Designing a binder for a mixed greasy and acidic site

Some binding sites ask for two kinds of chemistry at once. This one offers a nonpolar strip, which rewards side chains that hide from water, edged by acidic residues, which reward positive charge and punish negative charge. A binder has to satisfy both without putting either kind of side chain in the wrong place. The target is a polymerase beta nucleotidyltransferase domain-containing protein from unclassified Deltaproteobacteria, and the binder is a 71-residue minibinder. Every structure and every outcome below comes from a computer model's prediction; none has been tested at the bench.

Target sequence: MLEKRVKNINTLLQKLIIELEKDIRVDQVILFGSYSRGTERDYSDIDVAVVSPDFEGGTEKDYLFVGRIALRLNPLLEIIPYRSEDFAHHTIGDFIDEIVKTGRMIYQRAA
Starting binder sequence: MSDLEKLAEFITRIFRDLGIDYKVTPDDVEEALEDEDIRRLVRELLKYGDDAGFNIAAFRLAFKILRKLMQ

A model of the two together, with the target as the first chain:
């Protein structure tokens, strides 16, 4: 049964980071969309960008990997996998730029 | 084959790869596209036809359909 809303988003996102780190190095996790703004409604997506040097960059393999984790943890998760180099070199005004400008940094790997 | 039929077949394969036994129909895709934000995103991504844009659109549609089925 799909939950209408997540009770503790911080706990969910920490579980997400733990699951991701089993297989990939996580550089950043950014919450964006309605949950970052506090405007979420019942069944709103939990929009999360995951930035990693281990992603191929927009491939089916990347999306299946994060999709399987979303299904295990919470199907409201809408995880977008970004290769670190692509995320760093995005075009001003594109979707990544919007995520950076409006999102909330949940995790950033220390240098 | 229409764009809706192509998306439905591709999303059916996504579901199978995720372990979900469900055949996605063009009607499922059309219903998911009633969300105006998803419709706008998908229309823009399909216009350029690159693989990365198609994957974004297809996976967002796939999870929208899945959430509806789970409600």
């Amino acid at each position: 049964m799909l939950e209408k809303r997540v009770k503790n988003i911080n706990t969910l996102l920490q579980k997400l980071i733990i699951e991701l780190e089993k297989d990939i190095r996580v550089d950043q996790v950014i919450l964006f969309g309605s949950y970052s703004r506090g405007t979420e409604r019942d069944y709103s997506d939990i929009d999360v960008a995951v930035v990693s040097p281990d992603f191929e960059g927009g491939t089916e393999k990347d999306y299946l990997f994060v999709g399987r984790i979303a299904l295990r943890l919470n199907p409201l998760l809408e995880i977008i996998p970004y290769r670190s180099e692509d995320f760093a070199h995005h075009t001003i005004g594109d979707f990544i730029d919007e995520i950076v400008k409006t999102g909330r940094m949940i995790y950033q790997r220390a240098a | 084959m229409s764009d809706l039929e192509k998306l439905a077949e591709f999303i059916t394969r996504i579901f199978r790869d995720l372990g979900i036994d469900y055949k996605v129909t063009p009607d499922d895709v059309e219903e998911a596209l009633e969300d105006e934000d998803i419709r706008r995103l998908v229309r823009e991504l399909l216009k350029y036809g690159d693989d990365a844009g198609f994957n974004i659109a297809a996976f967002r549609l796939a999870f929208k359909i899945l959430r509806k089925l789970m409600q």

On the target, Y63, L64, G67, A70 and L71 form the helical part of the nonpolar strip, with L2, P75 and L76 nearby in loops. The acids are E60, D45, D47 and E78. The starting binder uses two helices. From helix 1, F10 and R13 meet E60, while D17 and L18 lie against L64. From helix 4, N55, I56 and F59 meet Y63, F63 sits against G67, A70 and L71, and R60 and R67 face the acids. This design is the first reference, and each trial changes the current reference.

1. Trial 1 makes L18N/N55H/F63L. In the reference, L18 packs against target L64, G67 and L71; N55 hydrogen-bonds to the backbone of G58 and touches Y63; F63 covers G67, A70 and L71. The interface with the target after these mutations is plausibly far less stable, so the reference stays. The model settles on no reliable pose, so there are no new contacts to read. One likely factor is polar N18 replacing a leucine among nonpolar neighbors.

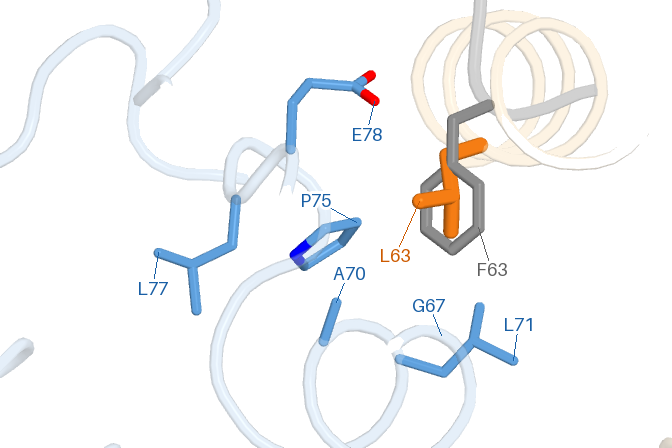
Close-up of F63L with target residues G67, A70, L71, P75, L77 and E78; the old side chain is gray, the new one orange and the target blue. Throughout, dashed lines are the polar contacts of just the one model drawn; the text counts only contacts that most of the models share.

2. Trial 2 makes F10W/Q71N. F10 on helix 1 rests on target E60, and Q71, at the binder's C-terminal end, rests on Y43. Predicted binding of the binder after F10W/Q71N is worse than that of the reference, which is kept. W10 loses steady contact with the target, while N71 still meets Y43. These contacts alone do not settle why the pair falls short.

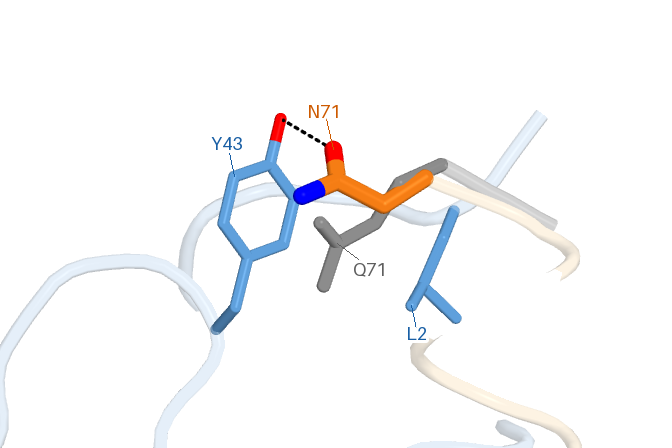
Close-up of Q71N with target residues L2 and Y43.

3. Trial 3 makes R13F/D17N/L18V, three neighbors on helix 1. R13 forms a salt bridge with target E60, D17 touches L64 and hydrogen-bonds to R68 through its own backbone, and L18 packs on L64, G67 and L71. For this substitution set the prediction is that it falls far short of the reference, which remains in place. The pose is too uncertain to interpret. Valine is smaller than leucine, so V18 may fill its nonpolar setting less well, though the other two changes could matter too.

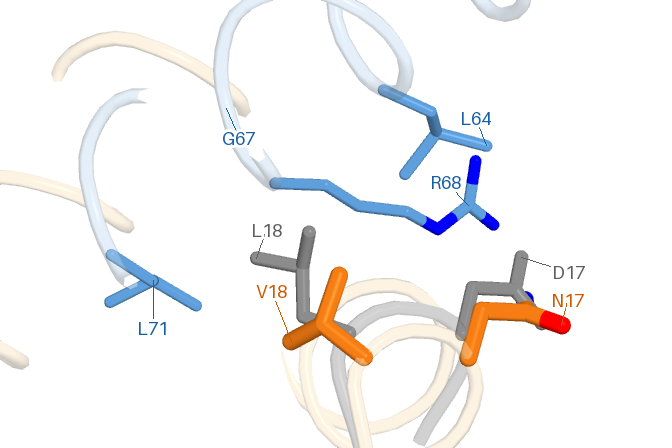
Close-up of L18V and D17N, laid onto the earlier design's pose, with target residues L64, G67, R68 and L71.

4. Trial 4 makes R13Y/L18A/R60E. R13 pairs with target E60, L18 packs on L64, G67 and L71, and R60 on helix 4 forms salt bridges with D45 and D47 while lying against E78. Carrying R13Y/L18A/R60E, the binder is predicted to be severely impaired in binding, and the reference does not change. Again no dependable pose emerges. E60 of the binder would bring negative charge to a negatively charged patch, so repulsion is a probable contributor.

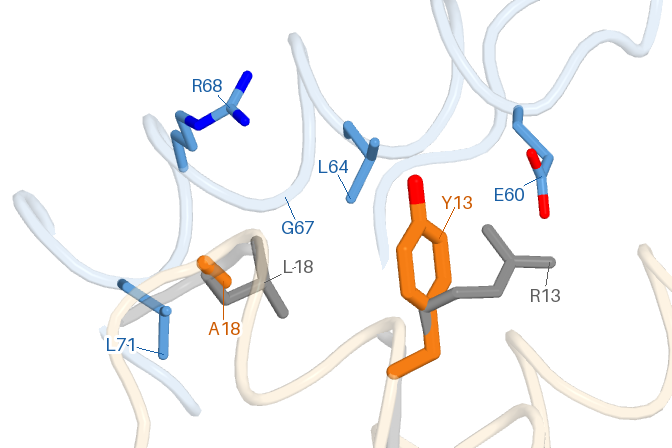
Close-up of L18A and R13Y, laid onto the earlier design's pose, with target residues E60, L64, G67, R68 and L71.

5. Trial 5 makes F63D/R67K, both on helix 4. F63 packs on target G67, A70 and L71. R67 does several jobs: it packs on L2 and L76, forms salt bridges with D45 and E78, and hydrogen-bonds to the backbone of P75 and L77. The binder bearing F63D/R67K is predicted to engage the target far less tightly than the reference, which carries on. The model is unsure of the pose. Charged D63 probably suits the nonpolar strip badly; the effect of R67K cannot be separated from it.

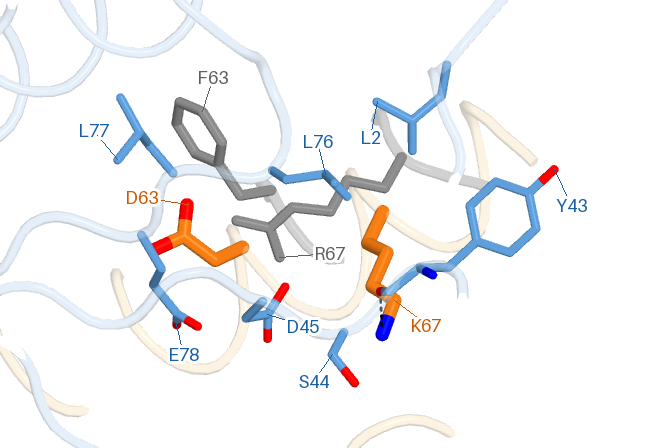
Close-up of R67K and F63D with target residues L2, Y43, S44, D45, L76, L77 and E78.

6. Trial 6 makes N55S/F59V/R67L. N55 hydrogen-bonds to the backbone of target G58 and touches Y63, F59 packs on Y63 and L64, and R67 has the salt bridges, hydrogen bonds and packing just described. The interface with the target after N55S/F59V/R67L is plausibly far less stable, and the reference is retained. The pose shifts. S55 now hydrogen-bonds to E60, V59 touches E60, Y63 and L64, and L67 keeps only packing, on L2, P75 and L76. Uncharged L67 cannot pair with D45 and E78, which may explain part of the loss.

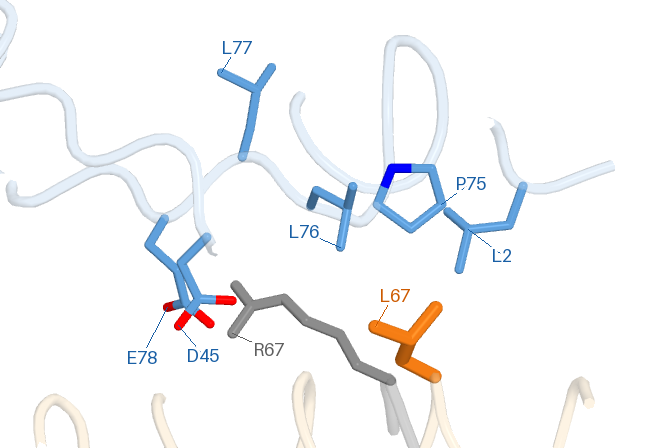
Close-up of R67L with target residues L2, D45, P75, L76, L77 and E78.

7. Trial 7 makes R13Y/D17Y/F59W. R13 pairs with target E60, D17 touches L64 and reaches R68 through its backbone, and F59 packs on Y63 and L64. Predicted binding of the binder after these mutations is far worse than that of the reference, so nothing is carried forward. The binder shifts: Y13 has no steady contact, Y17 only grazes L64, W59 meets E60 and L64, and L18 loses L64 and G67. Binder D35 and D37 also come close to target D45 and D47, where like charges probably repel.

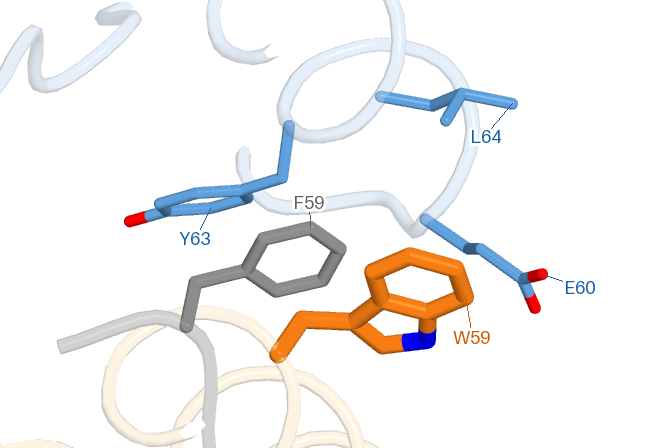
Close-up of F59W with target residues E60, Y63 and L64.

8. Trial 8 makes D17E/F59I. D17 touches target L64 and hydrogen-bonds to R68 through its backbone; F59 packs on Y63 and L64. The model's verdict on this substitution set is that it underperforms the reference, which stays. The pose moves again. E17 loses steady contact, although I59 meets E60, Y63 and L64, and I56 gains G58, T59 and E60. L18 gives up L64 and G67, and this lost nonpolar contact is a plausible cost.

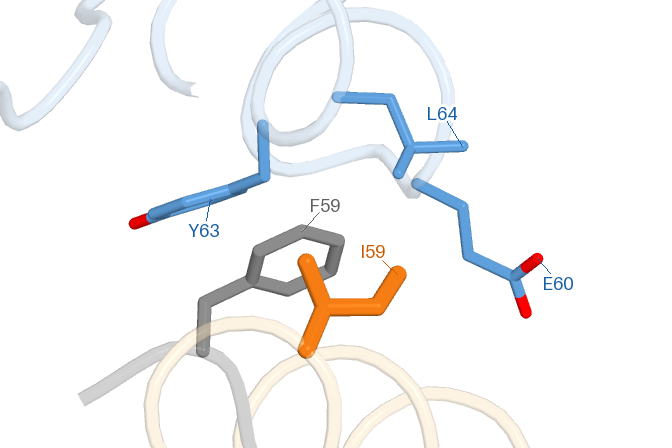
Close-up of F59I with target residues E60, Y63 and L64.

9. Trial 9 makes A52R/I56F on helix 4. A52 only grazes target G58, and I56 packs on Y63. Carrying A52R/I56F, the binder is predicted to be improved in binding, and it becomes the new reference. R52 packs on G57 and G58 and forms a salt bridge with D86. F56 keeps Y63 and adds I80 and F95. The larger aromatic side chain probably covers more nonpolar surface, but the two mutations arrive together and cannot be credited separately.

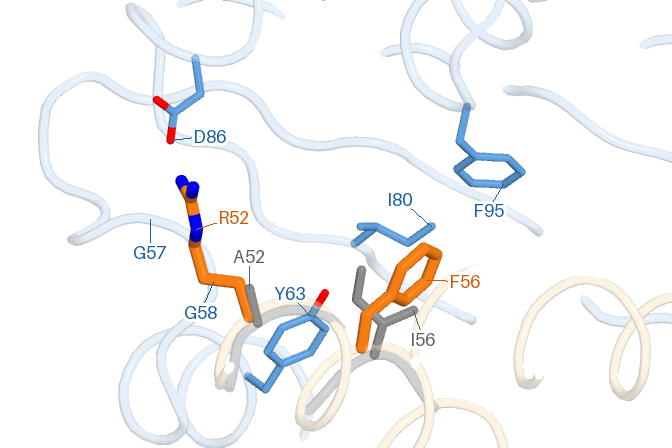
Close-up of I56F and A52R with target residues G57, G58, Y63, I80, D86 and F95.

10. Trial 10 makes R52Q/R60Q/F63M in the new reference. There, R52 packs on target G57 and G58 and pairs with D86, R60 pairs with D47 and E78, and F63 covers G67, A70 and L71. The binder bearing R52Q/R60Q/F63M is predicted to engage the target about as tightly as the reference, which is kept. Q52 hydrogen-bonds to the backbone of G57 and still packs there, Q60 still lies on E78, and M63 makes only light contacts. R13 also loses its salt bridge with E60. Since glutamine is polar and methionine nonpolar, the swaps may remain compatible with their surroundings.

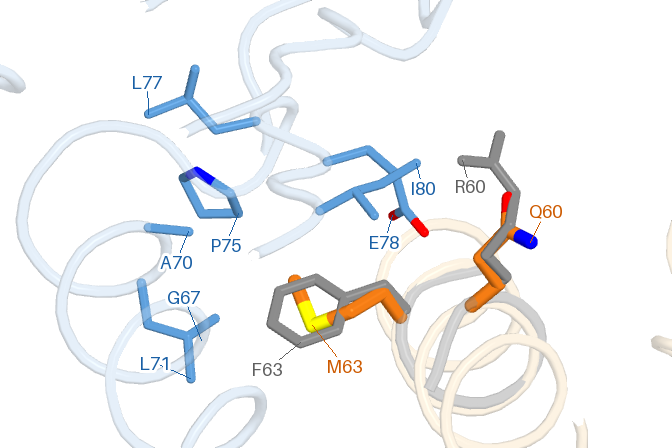
Close-up of F63M and R60Q with target residues G67, A70, L71, P75, L77, E78 and I80.

11. Trial 11 makes D17E/K23E. D17 packs on target L64 and hydrogen-bonds to R68 through its backbone, with its negative charge near E60; K23, in a loop, has no steady contact. The interface with the target after D17E/K23E is plausibly about as stable as before, and the reference stays. E17 repeats all of D17's contacts, E23 still touches nothing steadily, and R52 gains a hydrogen bond to the backbone of G57. Aspartate and glutamate carry the same charge, which likely makes the first swap mild.

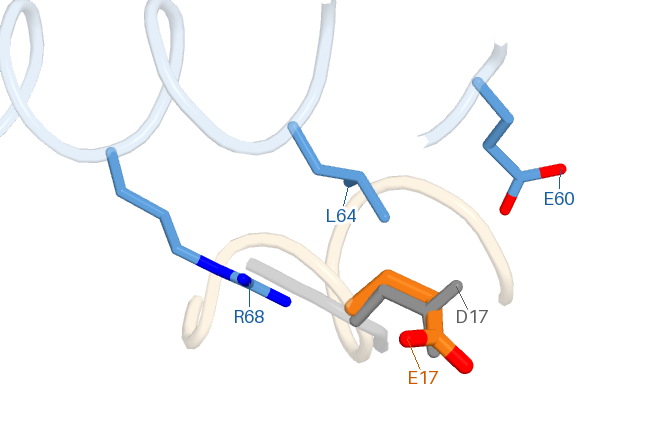
Close-up of D17E with target residues E60, L64 and R68.

12. Trial 12 makes L18F/L66R/R67E. L18 packs on target L64, G67, R68 and L71; L66 grazes L71; R67 pairs with D45 and E78 and hydrogen-bonds to the backbone of P75. Predicted binding of the binder after L18F/L66R/R67E is far worse than that of the reference, which is unchanged. F18 keeps all of L18's contacts, and R66 gains packing on L71 and P75 plus a hydrogen bond to the backbone of P75. E67, however, sits near D45 with the same charge, and that repulsion is a likely problem.

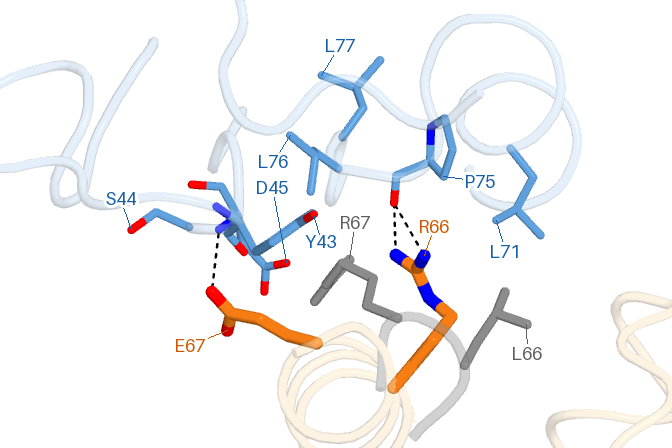
Close-up of R67E and L66R with target residues Y43, S44, D45, L71, P75, L76 and L77.

13. Trial 13 makes L18V/L66V. L18 packs on target L64, G67, R68 and L71, while L66 only grazes L71. This substitution set is predicted to underperform the reference, which remains. V18 keeps only L71, V66 grazes L71 just as L66 did, and D17 loses L64. Valine's smaller size probably leaves less nonpolar contact at position 18.

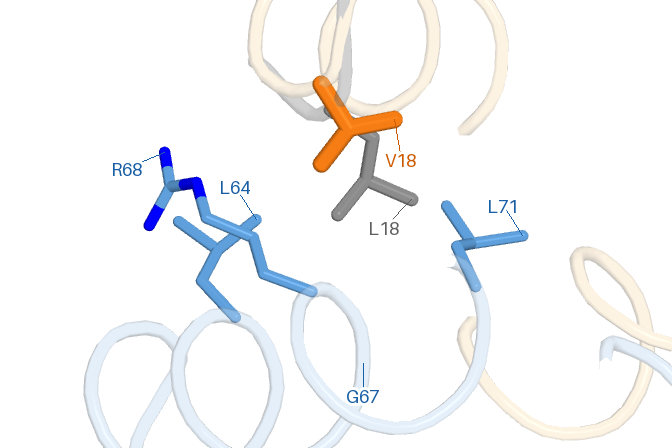
Close-up of L18V with target residues L64, G67, R68 and L71.

14. Trial 14 makes L18K/F59K/R67F. L18 packs on target L64, G67, R68 and L71, F59 on E60, Y63 and L64, and R67 holds its salt bridges with D45 and E78. Carrying L18K/F59K/R67F, the binder is predicted to be severely impaired in binding, and the reference stands. No trustworthy pose is available. The mutations put charge where nonpolar contact was and remove it where acids wait, a probable double mismatch.

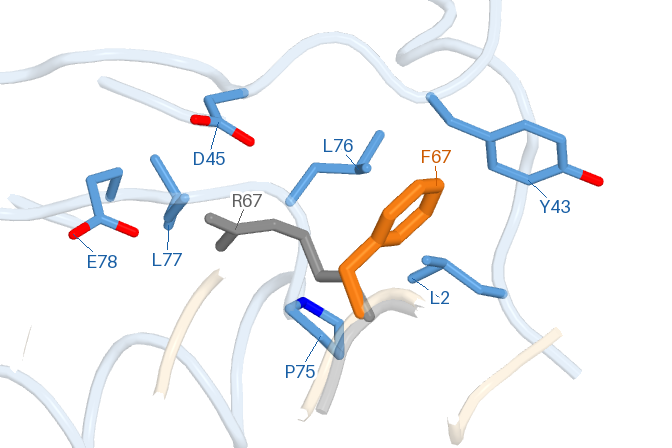
Close-up of R67F, laid onto the earlier design's pose, with target residues L2, Y43, D45, P75, L76, L77 and E78.

15. Trial 15 makes F10I/R13L/F59W. F10 rests on target E60, R13 pairs with the same E60, and F59 packs on E60, Y63 and L64. The binder bearing F10I/R13L/F59W is predicted to engage the target about as tightly as the reference, which is retained. I10 and L13 have no steady contact, and L18 loses L64. W59 still packs on Y63 and L64, perhaps helped by being large and aromatic like phenylalanine, but the contacts do not fully explain how the other losses are absorbed.

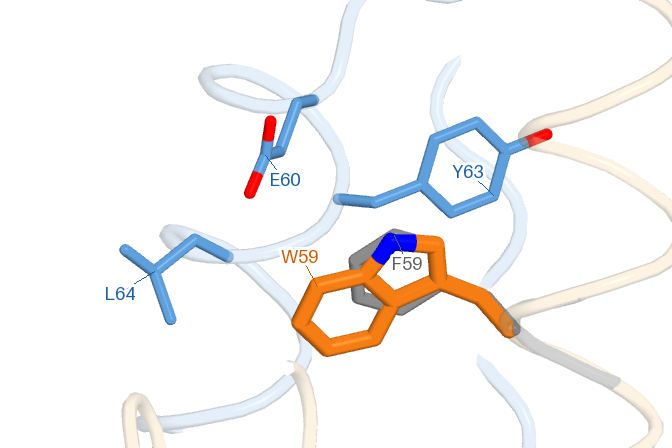
Close-up of F59W with target residues E60, Y63 and L64.

16. Trial 16 makes F10Y/D50G/N55I. F10 packs on target E60, D50 sits in a loop without steady contact, and N55 hydrogen-bonds to the backbone of G58 and touches Y63. The interface with the target after F10Y/D50G/N55I is plausibly more stable, and this binder becomes the new reference. Y10 hydrogen-bonds to E60, G50 still touches nothing steadily, and I55 keeps Y63 but gives up the G58 bond. R52 trades its salt bridge with D86 for a hydrogen bond to the backbone of G57. Nonpolar I55 may suit Y63 well, though no trial isolates its share.

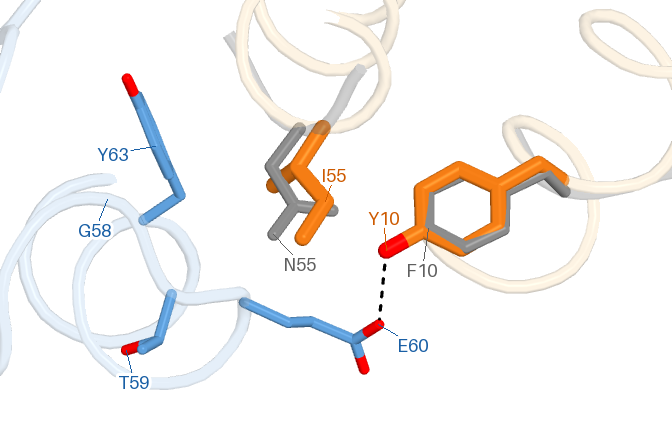
Close-up of N55I and F10Y with target residues G58, T59, E60 and Y63.

17. Trial 17 makes Y10F/F59K/F63R. Y10 hydrogen-bonds to target E60, F59 packs on E60, Y63 and L64, and F63 packs on G67 and L71. Predicted binding of the binder after Y10F/F59K/F63R is far worse than that of the reference, which is kept. The model offers no pose firm enough to read. Two positive charges replacing aromatic side chains along the nonpolar strip are the likeliest trouble.

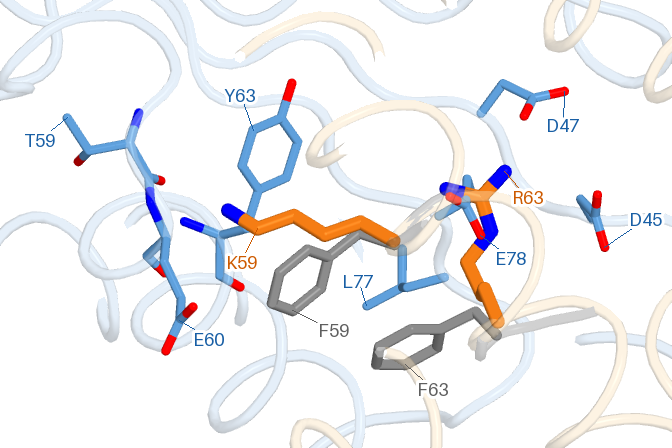
Close-up of F63R and F59K, laid onto the earlier design's pose, with target residues D45, D47, T59, E60, Y63, L77 and E78.

The overall best is therefore the binder from trial 16, which differs from the start by F10Y, D50G, A52R, N55I and I56F. It is predicted to bind far better than the starting design, with a confidently modelled interface.

Final binder sequence: MSDLEKLAEYITRIFRDLGIDYKVTPDDVEEALEDEDIRRLVRELLKYGGDRGFIFAAFRLAFKILRKLMQ

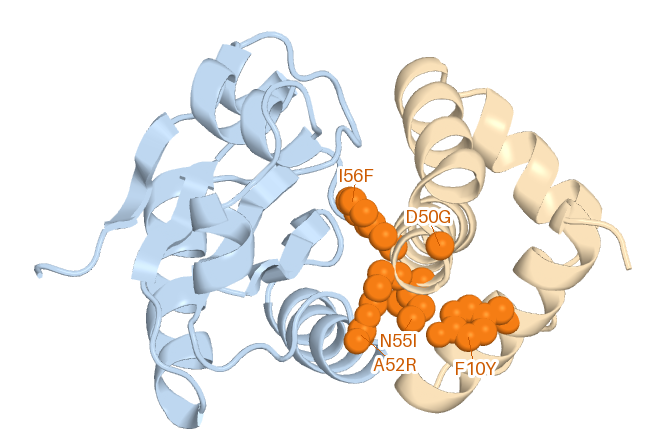
The whole final complex, with the target pale blue, the binder pale orange and the side chains that differ from the start shown as orange spheres.

What this target wants from a binder, as far as the predictions go, is a nonpolar core with positive charge at its acidic edge. Every trial combines mutations, so these lessons are tendencies, not proofs.

In the core, the predictions favor leucine at position 18, facing L64 and L71: every set that replaces it does worse. Position 59 favors a large aromatic side chain against Y63 and L64. Tryptophan is tolerated in one set but not in another, and both sets with lysine fare far worse. Position 63 favors a nonpolar side chain. Methionine appears in a set that holds level, leucine in one that fails, and the sets with aspartate or arginine fail badly. Isoleucine at 55 and phenylalanine at 56, both meeting Y63, belong to the improved sets.

At the acidic edge, arginine at 67 is the choice to keep, since all four sets that replace it, even the one with lysine, fall far behind. Position 60 seems to accept glutamine, but glutamate there is a poor bet beside D45, D47 and E78. At 52, arginine or glutamine can reach the G57 and G58 loop.

Some positions look more forgiving. The salt bridge from R13 to E60 can vanish without a predicted penalty, and D17 can become glutamate in one background. Tyrosine at 10 can hydrogen-bond to E60, but its separate value is unknown. Above all, the predictions favor avoiding charge in the nonpolar strip and added negative charge near the target's acids.